Student: The target is a DUF3489 domain-containing protein from an uncultured Roseobacter species.

Target sequence: MTITHSSNQRTGVSGRARARPTRQAELRKLLARKSGASIAQIQKTFGWQPHTVRAAISAQRKSGSVIVRSKTDKGSMYRIVEESGSQ

Starting nanobody sequence: QVQLQESGGGLVQAGGSLRLSCAASGNLSGLYQWGWYRQAPGKEREFVASIDRSGIIDYADSVKGRFTISRDNAKNTVYLQMNSLKPEDTAVYYCAVVEKSPYRPGYFKPYWGQGTQVTVSS

This is the structural model for those sequences.
């Protein structure tokens, strides 16, 4: 279970301020670039282990995003080609 | 331009099986990834399975071990074999394909079918 900071970090109260983007929101932005991102690039950007990166990509798919994996000469790249229908 | 036609949905009892098909037609030269998604009433669309041009397959955790995605290149058709069906699998199932653009390098375009209803009764 991921525990957020402090017991006062319940939702609803801080939503008006310019809240820091969630890790998933940051990842979504990275994957939405035309170049996408490799596992290694995501690891470097977020400081994650490879298995954490794969789990995070899986979570993007679970929310309904269409993600492609393409091979390049630098390895596999992941890219969101359609976000979930919630926008 | 790609047209997709899903088939094989229906009503089945829990524990049963169905096989969905998605036949692609039109200009198929750029197809890169094939997938299945589903949407239950009142829920967001969710990923089910995908297979890419290299044969790499991914599944949602909720269907691993029960569902199998496959392709028949000669028929331009992707399949979803659904075994051990549960009431929670009830949804409209959509086929999606992703085209890699022949005109804009690095650009991808998704296409969607109309959906086929799967209903699993207890």
């Amino acid at each position: 279970m991921t525990i957020t900071h402090s017991s006062n970090q319940r939702t609803g109260v801080s939503g008006r301020a310019r809240a820091r983007p969630t890790r998933q929101a940051e990842l979504r932005k990275l994957l939405a670039r035309k170049s996408g991102a490799s596992i290694a690039q995501i690891q470097k950007t977020f400081g994650w282990q490879p298995h954490t990166v794969r789990a995070a990509i899986s979570a993007q798919r679970k929310s309904g995003s269409v993600i492609v994996r393409s091979k390049t000469d630098k390895g596999s790249m992941y890219r969101i080609v359609e976000e979930s229908g919630s926008q | 331009q790609v047209q997709l036609q899903e088939s094989g949905g229906g009503l089945v009892q829990a524990g049963g099986s169905l096989r969905l098909s998605c036949a692609a037609s039109g200009n198929l030269s750029g197809l890169y990834q094939w997938g299945w998604y589903r949407q239950a009433p009142g829920k967001e669309r969710e990923f089910v399975a995908s297979i890419d041009r290299s044969g790499i397959i991914d599944y949602a955790d909720s269907v691993k071990g029960r569902f199998t995605i496959s392709r028949d290149n000669a028929k331009n058709t992707v399949y979803l074999q659904m075994n051990s069906l549960k009431p929670e699998d009830t949804a409209v199932y959509y086929c999606a394909v992703v085209e890699k653009s022949p005109y804009r390098p690095g650009y991808f375009k998704p296409y969607w079918g109309q959906g086929t209803q799967v209903t699993v009764s207890s």

Tutor: All structures and binding effects here are computed from a model of the complex, not measured.

Student: Numbering sequentially along each chain, what happens when the nanobody's Ile56 goes to Glu and Gly106 to Leu?

Tutor: Predicted affinity stays about level, so the starting design remains the reference. In CDR2, Ile56 rests against target Arg69; Glu keeps that contact and adds salt bridges to Arg69 and Lys71. In CDR3, Leu106 preserves glycine's backbone hydrogen bond to target Arg79 and also reaches Lys34. The extra contacts bring no clear benefit, perhaps because exposed charges are already well satisfied by water.

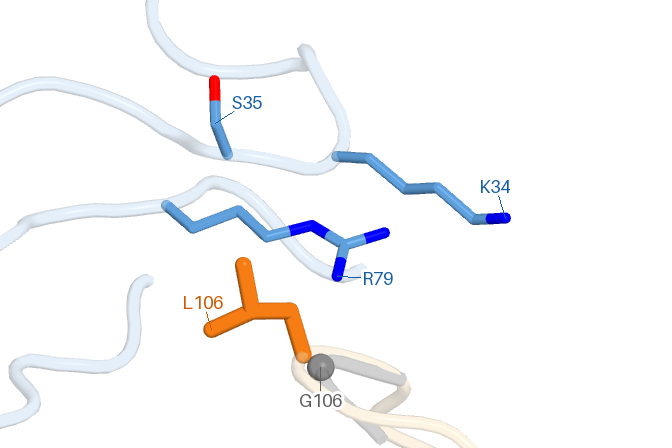
Gly106 to Leu near target Lys34, Ser35 and Arg79, with the old side chain gray, the new one orange and target residues blue. Only one of the repeated predictions is pictured each time, with dashes for its possible hydrogen bonds; the text follows the consensus of the predictions, so the two can differ.

Student: What about Val98 to Ala with Tyr107 to Asp, both in CDR3?

Tutor: The modelled interaction gets weaker. Val98 sits against target Val68 and Val81, whereas the shorter Ala only grazes Val68. Asp107 forms a salt bridge with target Arg79, which Tyr hardly reached, but the binder's Phe108 loses its contact with that arginine. Thinner hydrophobic packing is a plausible cause, though either change could contribute.

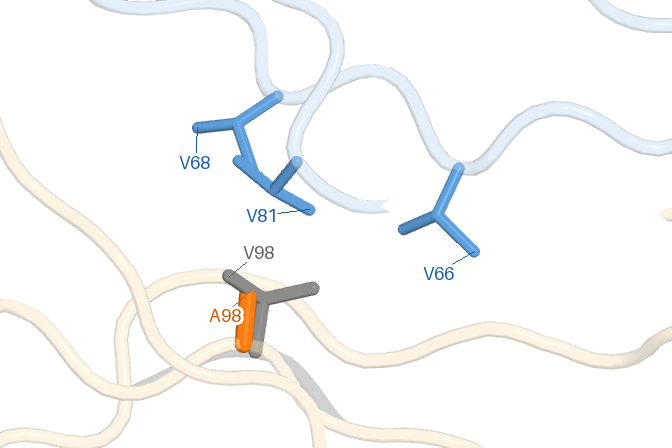
Val98 to Ala beside target Val66, Val68 and Val81.

Student: And Val98 to Asp with Phe108 to Ile?

Tutor: Predicted affinity falls sharply, and the binder can no longer be placed reliably on the target. In the reference, both residues cover target Val68 and Val81, with Phe108 also touching Arg79. Burying a charge against valines while removing an aromatic ring is probably costly, but there are no trustworthy new contacts to inspect.

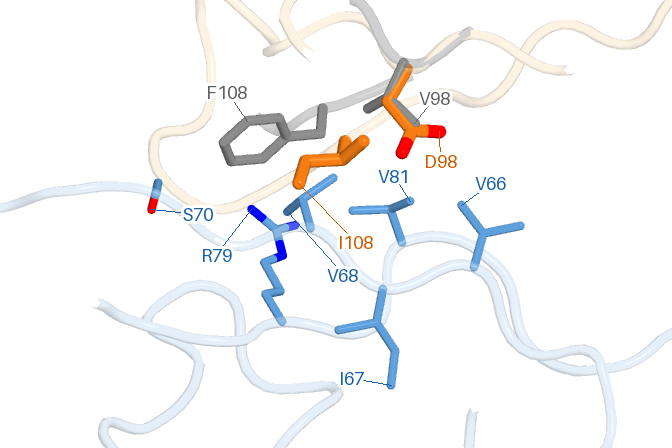
Val98 to Asp and Phe108 to Ile, laid onto the reference pose near target Val66, Val68, Arg79 and Val81.

Student: How does Gly106 to Ser with Tyr107 to Phe fare?

Tutor: It is about as good a predicted binder as the reference. Ser106 keeps the hydrogen bond to target Arg79, which uses the binder's backbone and so needs no particular side chain. Phe107, like Tyr, only brushes Arg79.

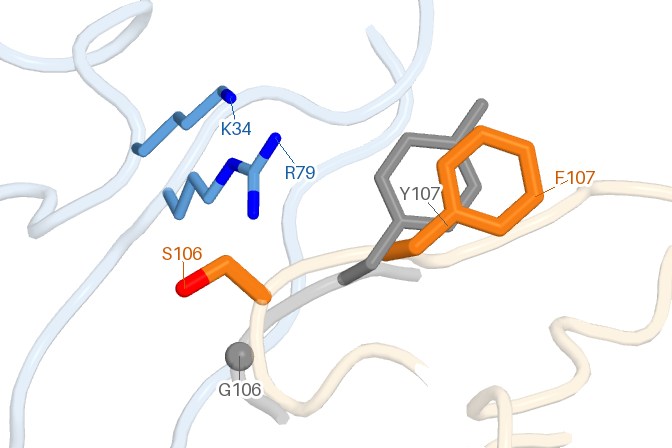
Gly106 to Ser and Tyr107 to Phe near target Lys34 and Arg79.

Student: Suppose Gln33 goes to Val and Tyr107 to Glu?

Tutor: The modelled interaction is essentially unchanged. In CDR1, Gln33 hydrogen-bonds to the backbone of target Ile67 and touches Val68; Val keeps only the Val68 contact. Meanwhile, Glu107 pairs with target Lys34, and the binder's Tyr32 reaches Val68. These gains may offset the missing bond.

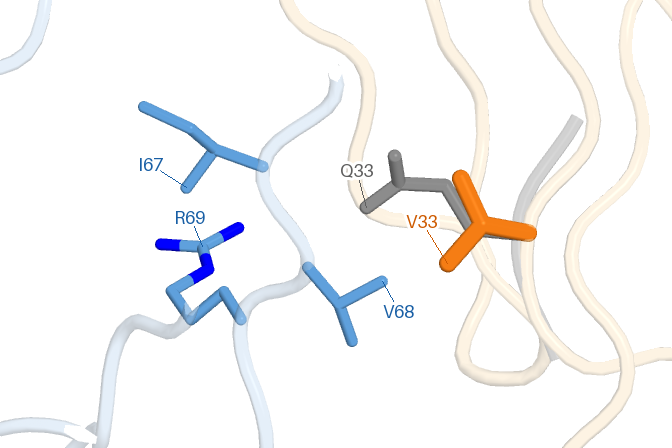
Gln33 to Val beside target Ile67, Val68 and Arg69.

Student: Still from the starting design, what of Tyr32 to Trp with Pro110 to Val?

Tutor: Predicted affinity rises, and this variant becomes the reference. In CDR1, Trp32 retains tyrosine's contact with target Ser70 and its hydrogen bond to the Arg69 backbone, while its larger ring also covers Val68. In CDR3, Val110 touches target Glu82 as Pro did, and adds Val66. Both extend nonpolar contact over the valines of one target strand, a likely explanation, though their shares cannot be separated.

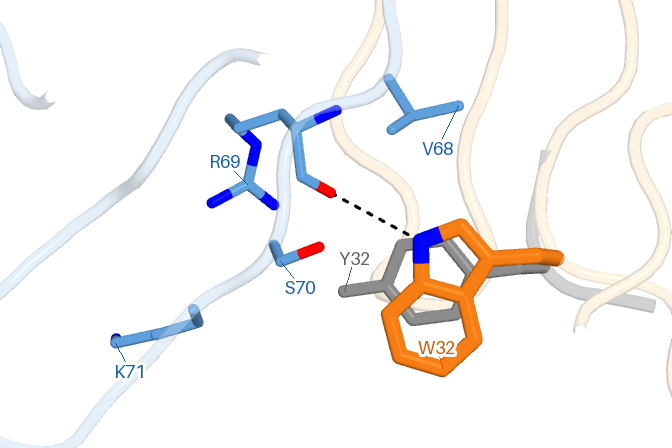
Tyr32 to Trp beside target Val68, Arg69, Ser70 and Lys71.

Student: On that background, what does Tyr107 to Phe do alone?

Tutor: It makes little difference to predicted affinity. In this reference, Tyr107 lies against target Lys34 and hydrogen-bonds to it. Phe keeps the ring contact but lacks the hydroxyl for the bond, which therefore seems to be worth little.

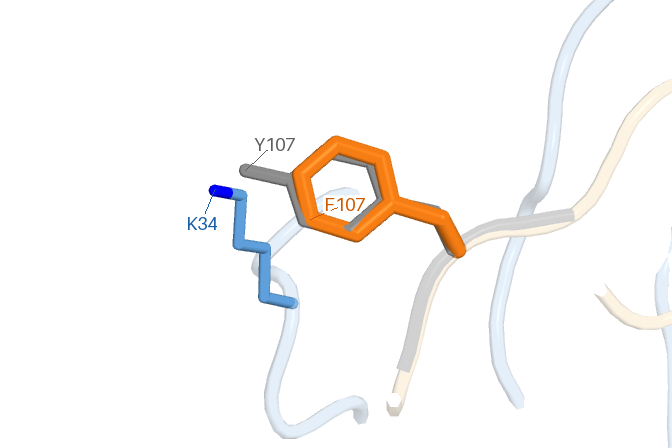
Tyr107 to Phe next to target Lys34.

Student: In CDR2, how about Ser54 to Asn with Asp58 to Lys?

Tutor: The modelled interaction holds roughly steady. Ser54 only skims target Arg69, and Asn finds no consistent partner. Lys58 still touches target Arg61 but gives up aspartate's salt bridge to it. The binder also loses the backbone hydrogen bond from Arg45 to target Gly64, and the contact of Ile56 with Arg69. That so much can go hints that the salt bridge is dispensable.

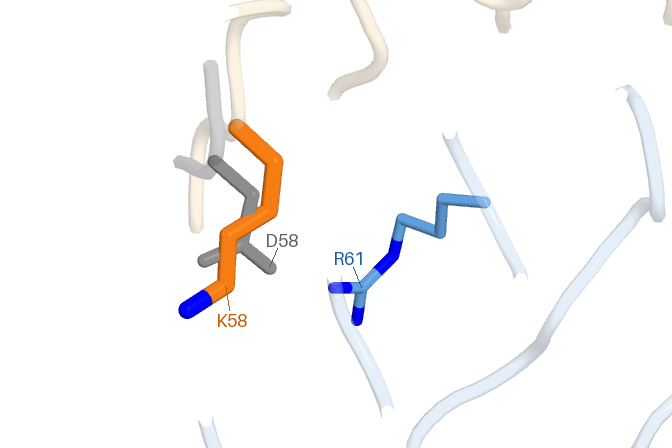
Asp58 to Lys next to target Arg61.

Student: And Asp58 to Asn by itself?

Tutor: That is a better predicted binder, and it takes over as the reference. Asn stays against target Arg61 without the salt bridge, and the same Arg45 and Ile56 contacts disappear. The contacts do not explain the gain. Possibly a neutral residue is easier to bury here than either charge.

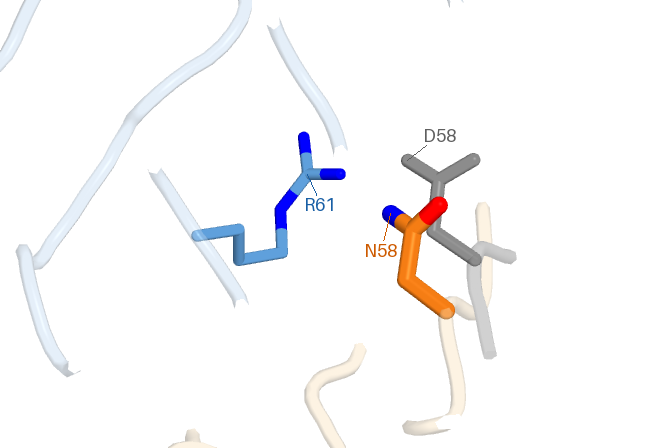
Asp58 to Asn next to target Arg61.

Student: From there, what happens with Ile56 to Lys and Asn58 to Phe?

Tutor: The modelled interaction gets stronger, making this the new reference. Where Asn58 touched only target Arg61, Phe reaches Arg61, Arg69 and Tyr78. An aromatic ring suits such neighbours, since it can lie against arginine's flat charged group or another ring. Lys56 settles against Arg69, which Ile was now barely reaching, and the binder's Ser54 gains a hydrogen bond to that arginine. Either change, or both, may be responsible.

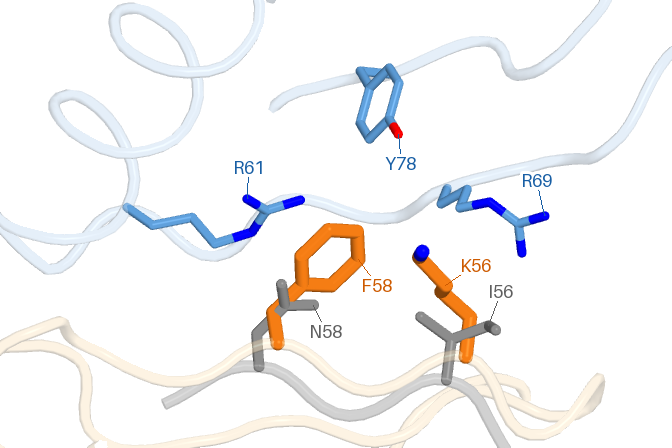
Ile56 to Lys and Asn58 to Phe near target Arg61, Arg69 and Tyr78.

Student: What about Ser54 to Asp with Phe108 to Arg?

Tutor: Predicted affinity falls. Asp54 turns the hydrogen bond with target Arg69 into a salt bridge. However, Arg108 keeps only the Val81 contact, leaving target Val68 and bringing a positive charge close to Arg79. The binder's Tyr107 also lets go of target Lys34. Repulsion and lost packing probably outweigh the new charge pair.

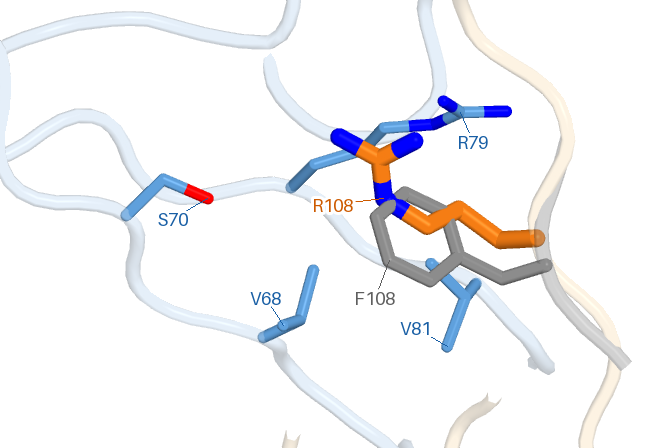
Phe108 to Arg near target Val68, Ser70, Arg79 and Val81.

Student: And Asp52 to Asn with Phe108 to Ala?

Tutor: This is a much poorer predicted binder. In CDR2, Asp52 forms a salt bridge with target Arg69, while Asn instead bonds to its backbone. Ala108 reaches only Val81 of the ring's three partners. The binder's Lys100 gains a hydrogen bond to target Ser70, but Trp32 loses Val68, Ser54 loses Arg69 and Arg45 loses a salt bridge with Glu82. The disruption is widespread and cannot be assigned to one change.

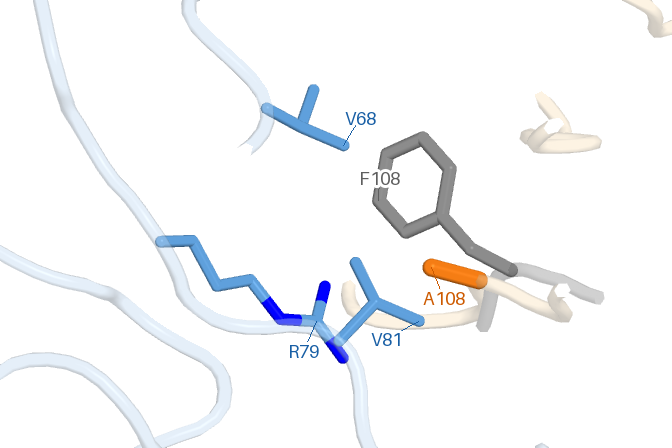
Phe108 to Ala near target Val68, Arg79 and Val81.

Student: What does Phe108 to Arg do on its own?

Tutor: The modelled interaction gets far weaker. Again Arg108 touches target Val81 and sits near the like-charged Arg79. The binder's Trp32 comes away from target Val68 and Ser70, and Arg45 switches from Glu82 to Glu83. The ring thus appears to support packing beyond its own contacts. The milder loss with Asp54 present suggests that its salt bridge partly compensated.

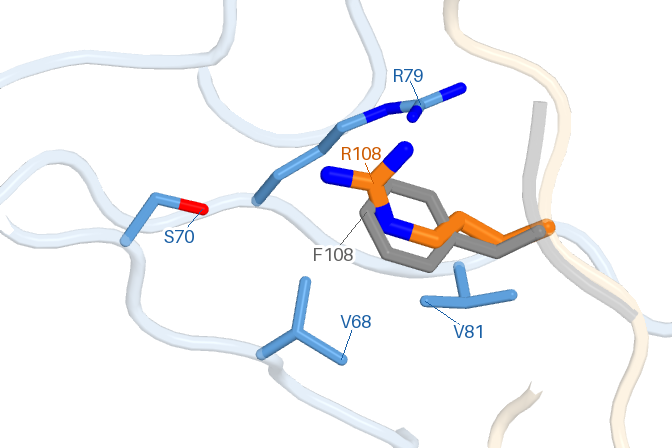
Phe108 to Arg alone, near target Val68, Ser70, Arg79 and Val81.

Student: How does Gln33 to Trp with Lys56 to Gln turn out?

Tutor: Predicted affinity drops steeply. Trp33 keeps the bond to the backbone of target Ile67 and the Val68 contact, and adds Val66, which the binder's Val110 loses. Gln56 touches target Arg69 just as Lys did. The binder even gains contacts, from Tyr37 to the target's Ser65 backbone and from Val98 to Val81, so the contacts alone do not account for the drop.

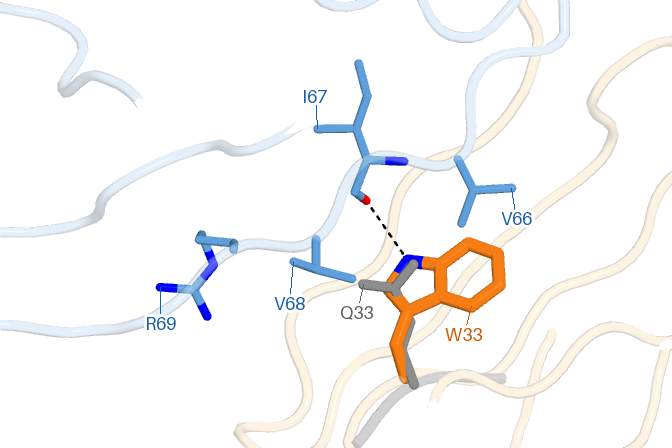
Gln33 to Trp, from the variant with Gln56, near target Val66, Ile67, Val68 and Arg69.

Student: And Gln33 to Trp with Lys56 left in place?

Tutor: It is a poorer predicted binder than the reference, though by less. Trp33 makes the same contacts, and the binder's Tyr37 meets target Gly64 and Ser65. But Val110 loses target Val66 and Glu82, and Phe58 loses Arg69, so the bulky ring may be shifting the fit. The gap between these two variants also suggests that Lys suits position 56 better than Gln.

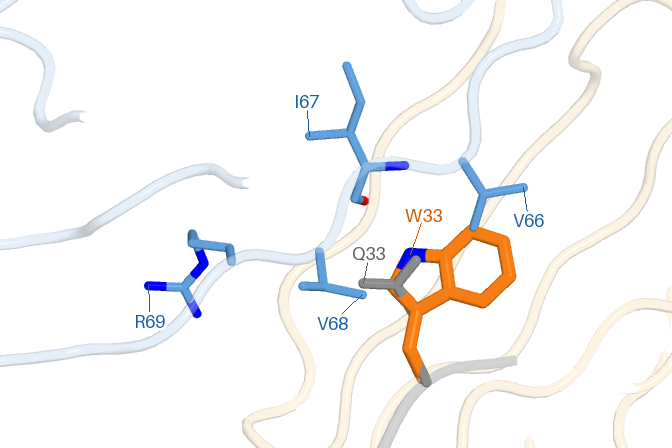
Gln33 to Trp alone, near target Val66, Ile67, Val68 and Arg69.

Student: What of Val98 to Thr with Val110 to Ile?

Tutor: The modelled interaction weakens. Thr98 still meets target Val68, but brings a hydroxyl to a nonpolar surface. Ile110 keeps Val66 and trades Glu82 for Val81 and Glu83. Target Glu82 also loses its salt bridge with the binder's Arg45, which moves to Glu83, and its hydrogen bond with Trp112; Tyr107 loses its bond to target Lys34. Added polarity, added bulk or both could be the cause.

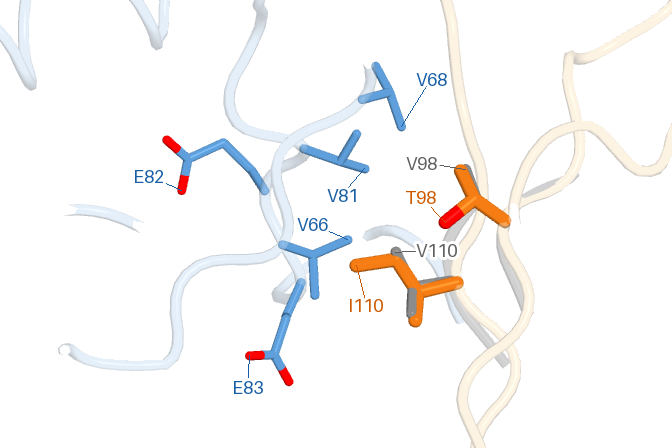
Val98 to Thr and Val110 to Ile near target Val66, Val68, Val81, Glu82 and Glu83.

Student: How about Phe108 to Tyr?

Tutor: Predicted affinity is about the same. Tyr still covers target Val68 and Val81, though it no longer contacts Arg79. Together with the other replacements here, this suggests that a ring over the valines matters most.

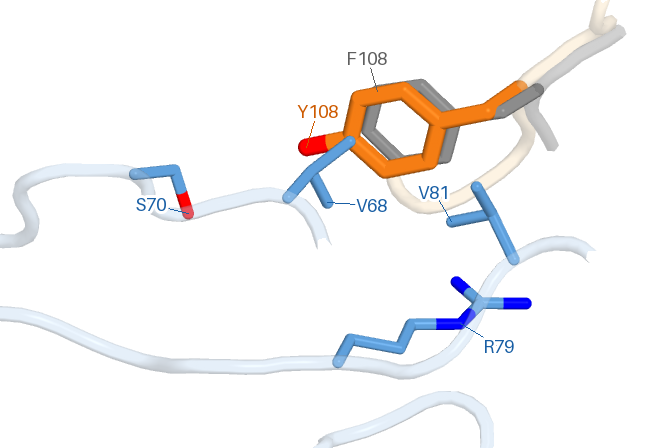
Phe108 to Tyr near target Val68, Ser70, Arg79 and Val81.

Student: And Gln33 to Lys with Lys56 to Tyr?

Tutor: The result is a far poorer predicted binder. Lys33 keeps the bond to the backbone of target Ile67, but loses Val68 and places a positive charge near Arg61. Tyr56 stays against target Arg69, while the binder's Phe58 loses it and Tyr37 gains Gly64. Repulsion is a plausible cause, but losing Lys56 may contribute too.

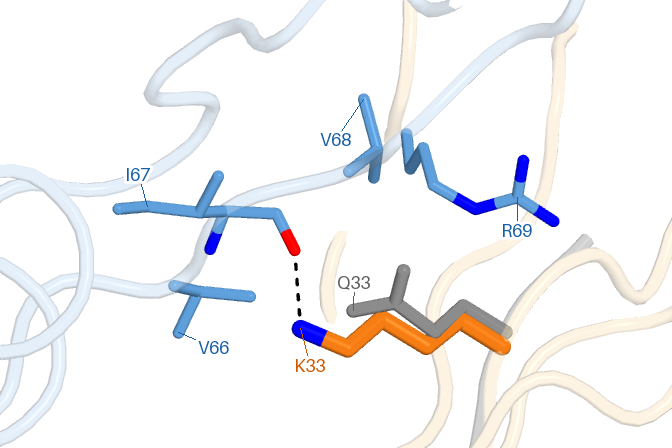
Gln33 to Lys near target Val66, Ile67, Val68 and Arg69.

Student: Which design comes out best overall?

Tutor: The current reference, which carries Tyr32 to Trp, Ile56 to Lys, Asp58 to Phe by way of Asn, and Pro110 to Val. It is a much better predicted binder than the start, with a confidently modelled interface.

Final sequence: QVQLQESGGGLVQAGGSLRLSCAASGNLSGLWQWGWYRQAPGKEREFVASIDRSGKIFYADSVKGRFTISRDNAKNTVYLQMNSLKPEDTAVYYCAVVEKSPYRPGYFKVYWGQGTQVTVSS

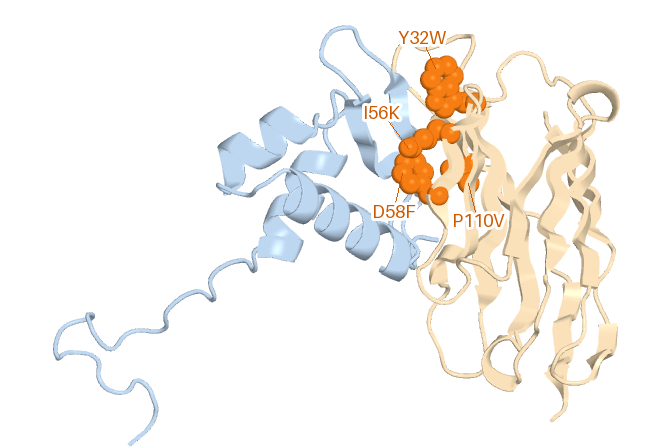
The final complex, with the target pale blue, the binder pale orange and side chains that differ from the start as orange spheres.

Student: So what does this target want from a binder?

Tutor: The predictions favor well-fitted nonpolar cover for target Val66, Val68 and Val81. On the binder, that means Phe or Tyr at 108, Trp at 32, and Val at 98 and 110, with framework Tyr37 and Trp112 also against Val66. Gln33 fits beside them, bonding to the target's backbone.

Around target Arg61 and Arg69, they favor an uncharged residue at binder position 58, with Phe58 and Lys56 the best pairing tried. The binder's Asp52 and Ser54 supply polar partners for Arg69, while Arg45 and Trp112 hold target Glu82. Binder positions 106 and 107 appear tolerant.

They disfavor Arg at binder position 108 and Trp at 33. On evidence from paired changes only, they also caution against Lys at 33, smaller side chains at 108, and smaller or more polar ones at 98. Extra salt bridges do not reliably raise predicted affinity, so preserving the hydrophobic fit comes first.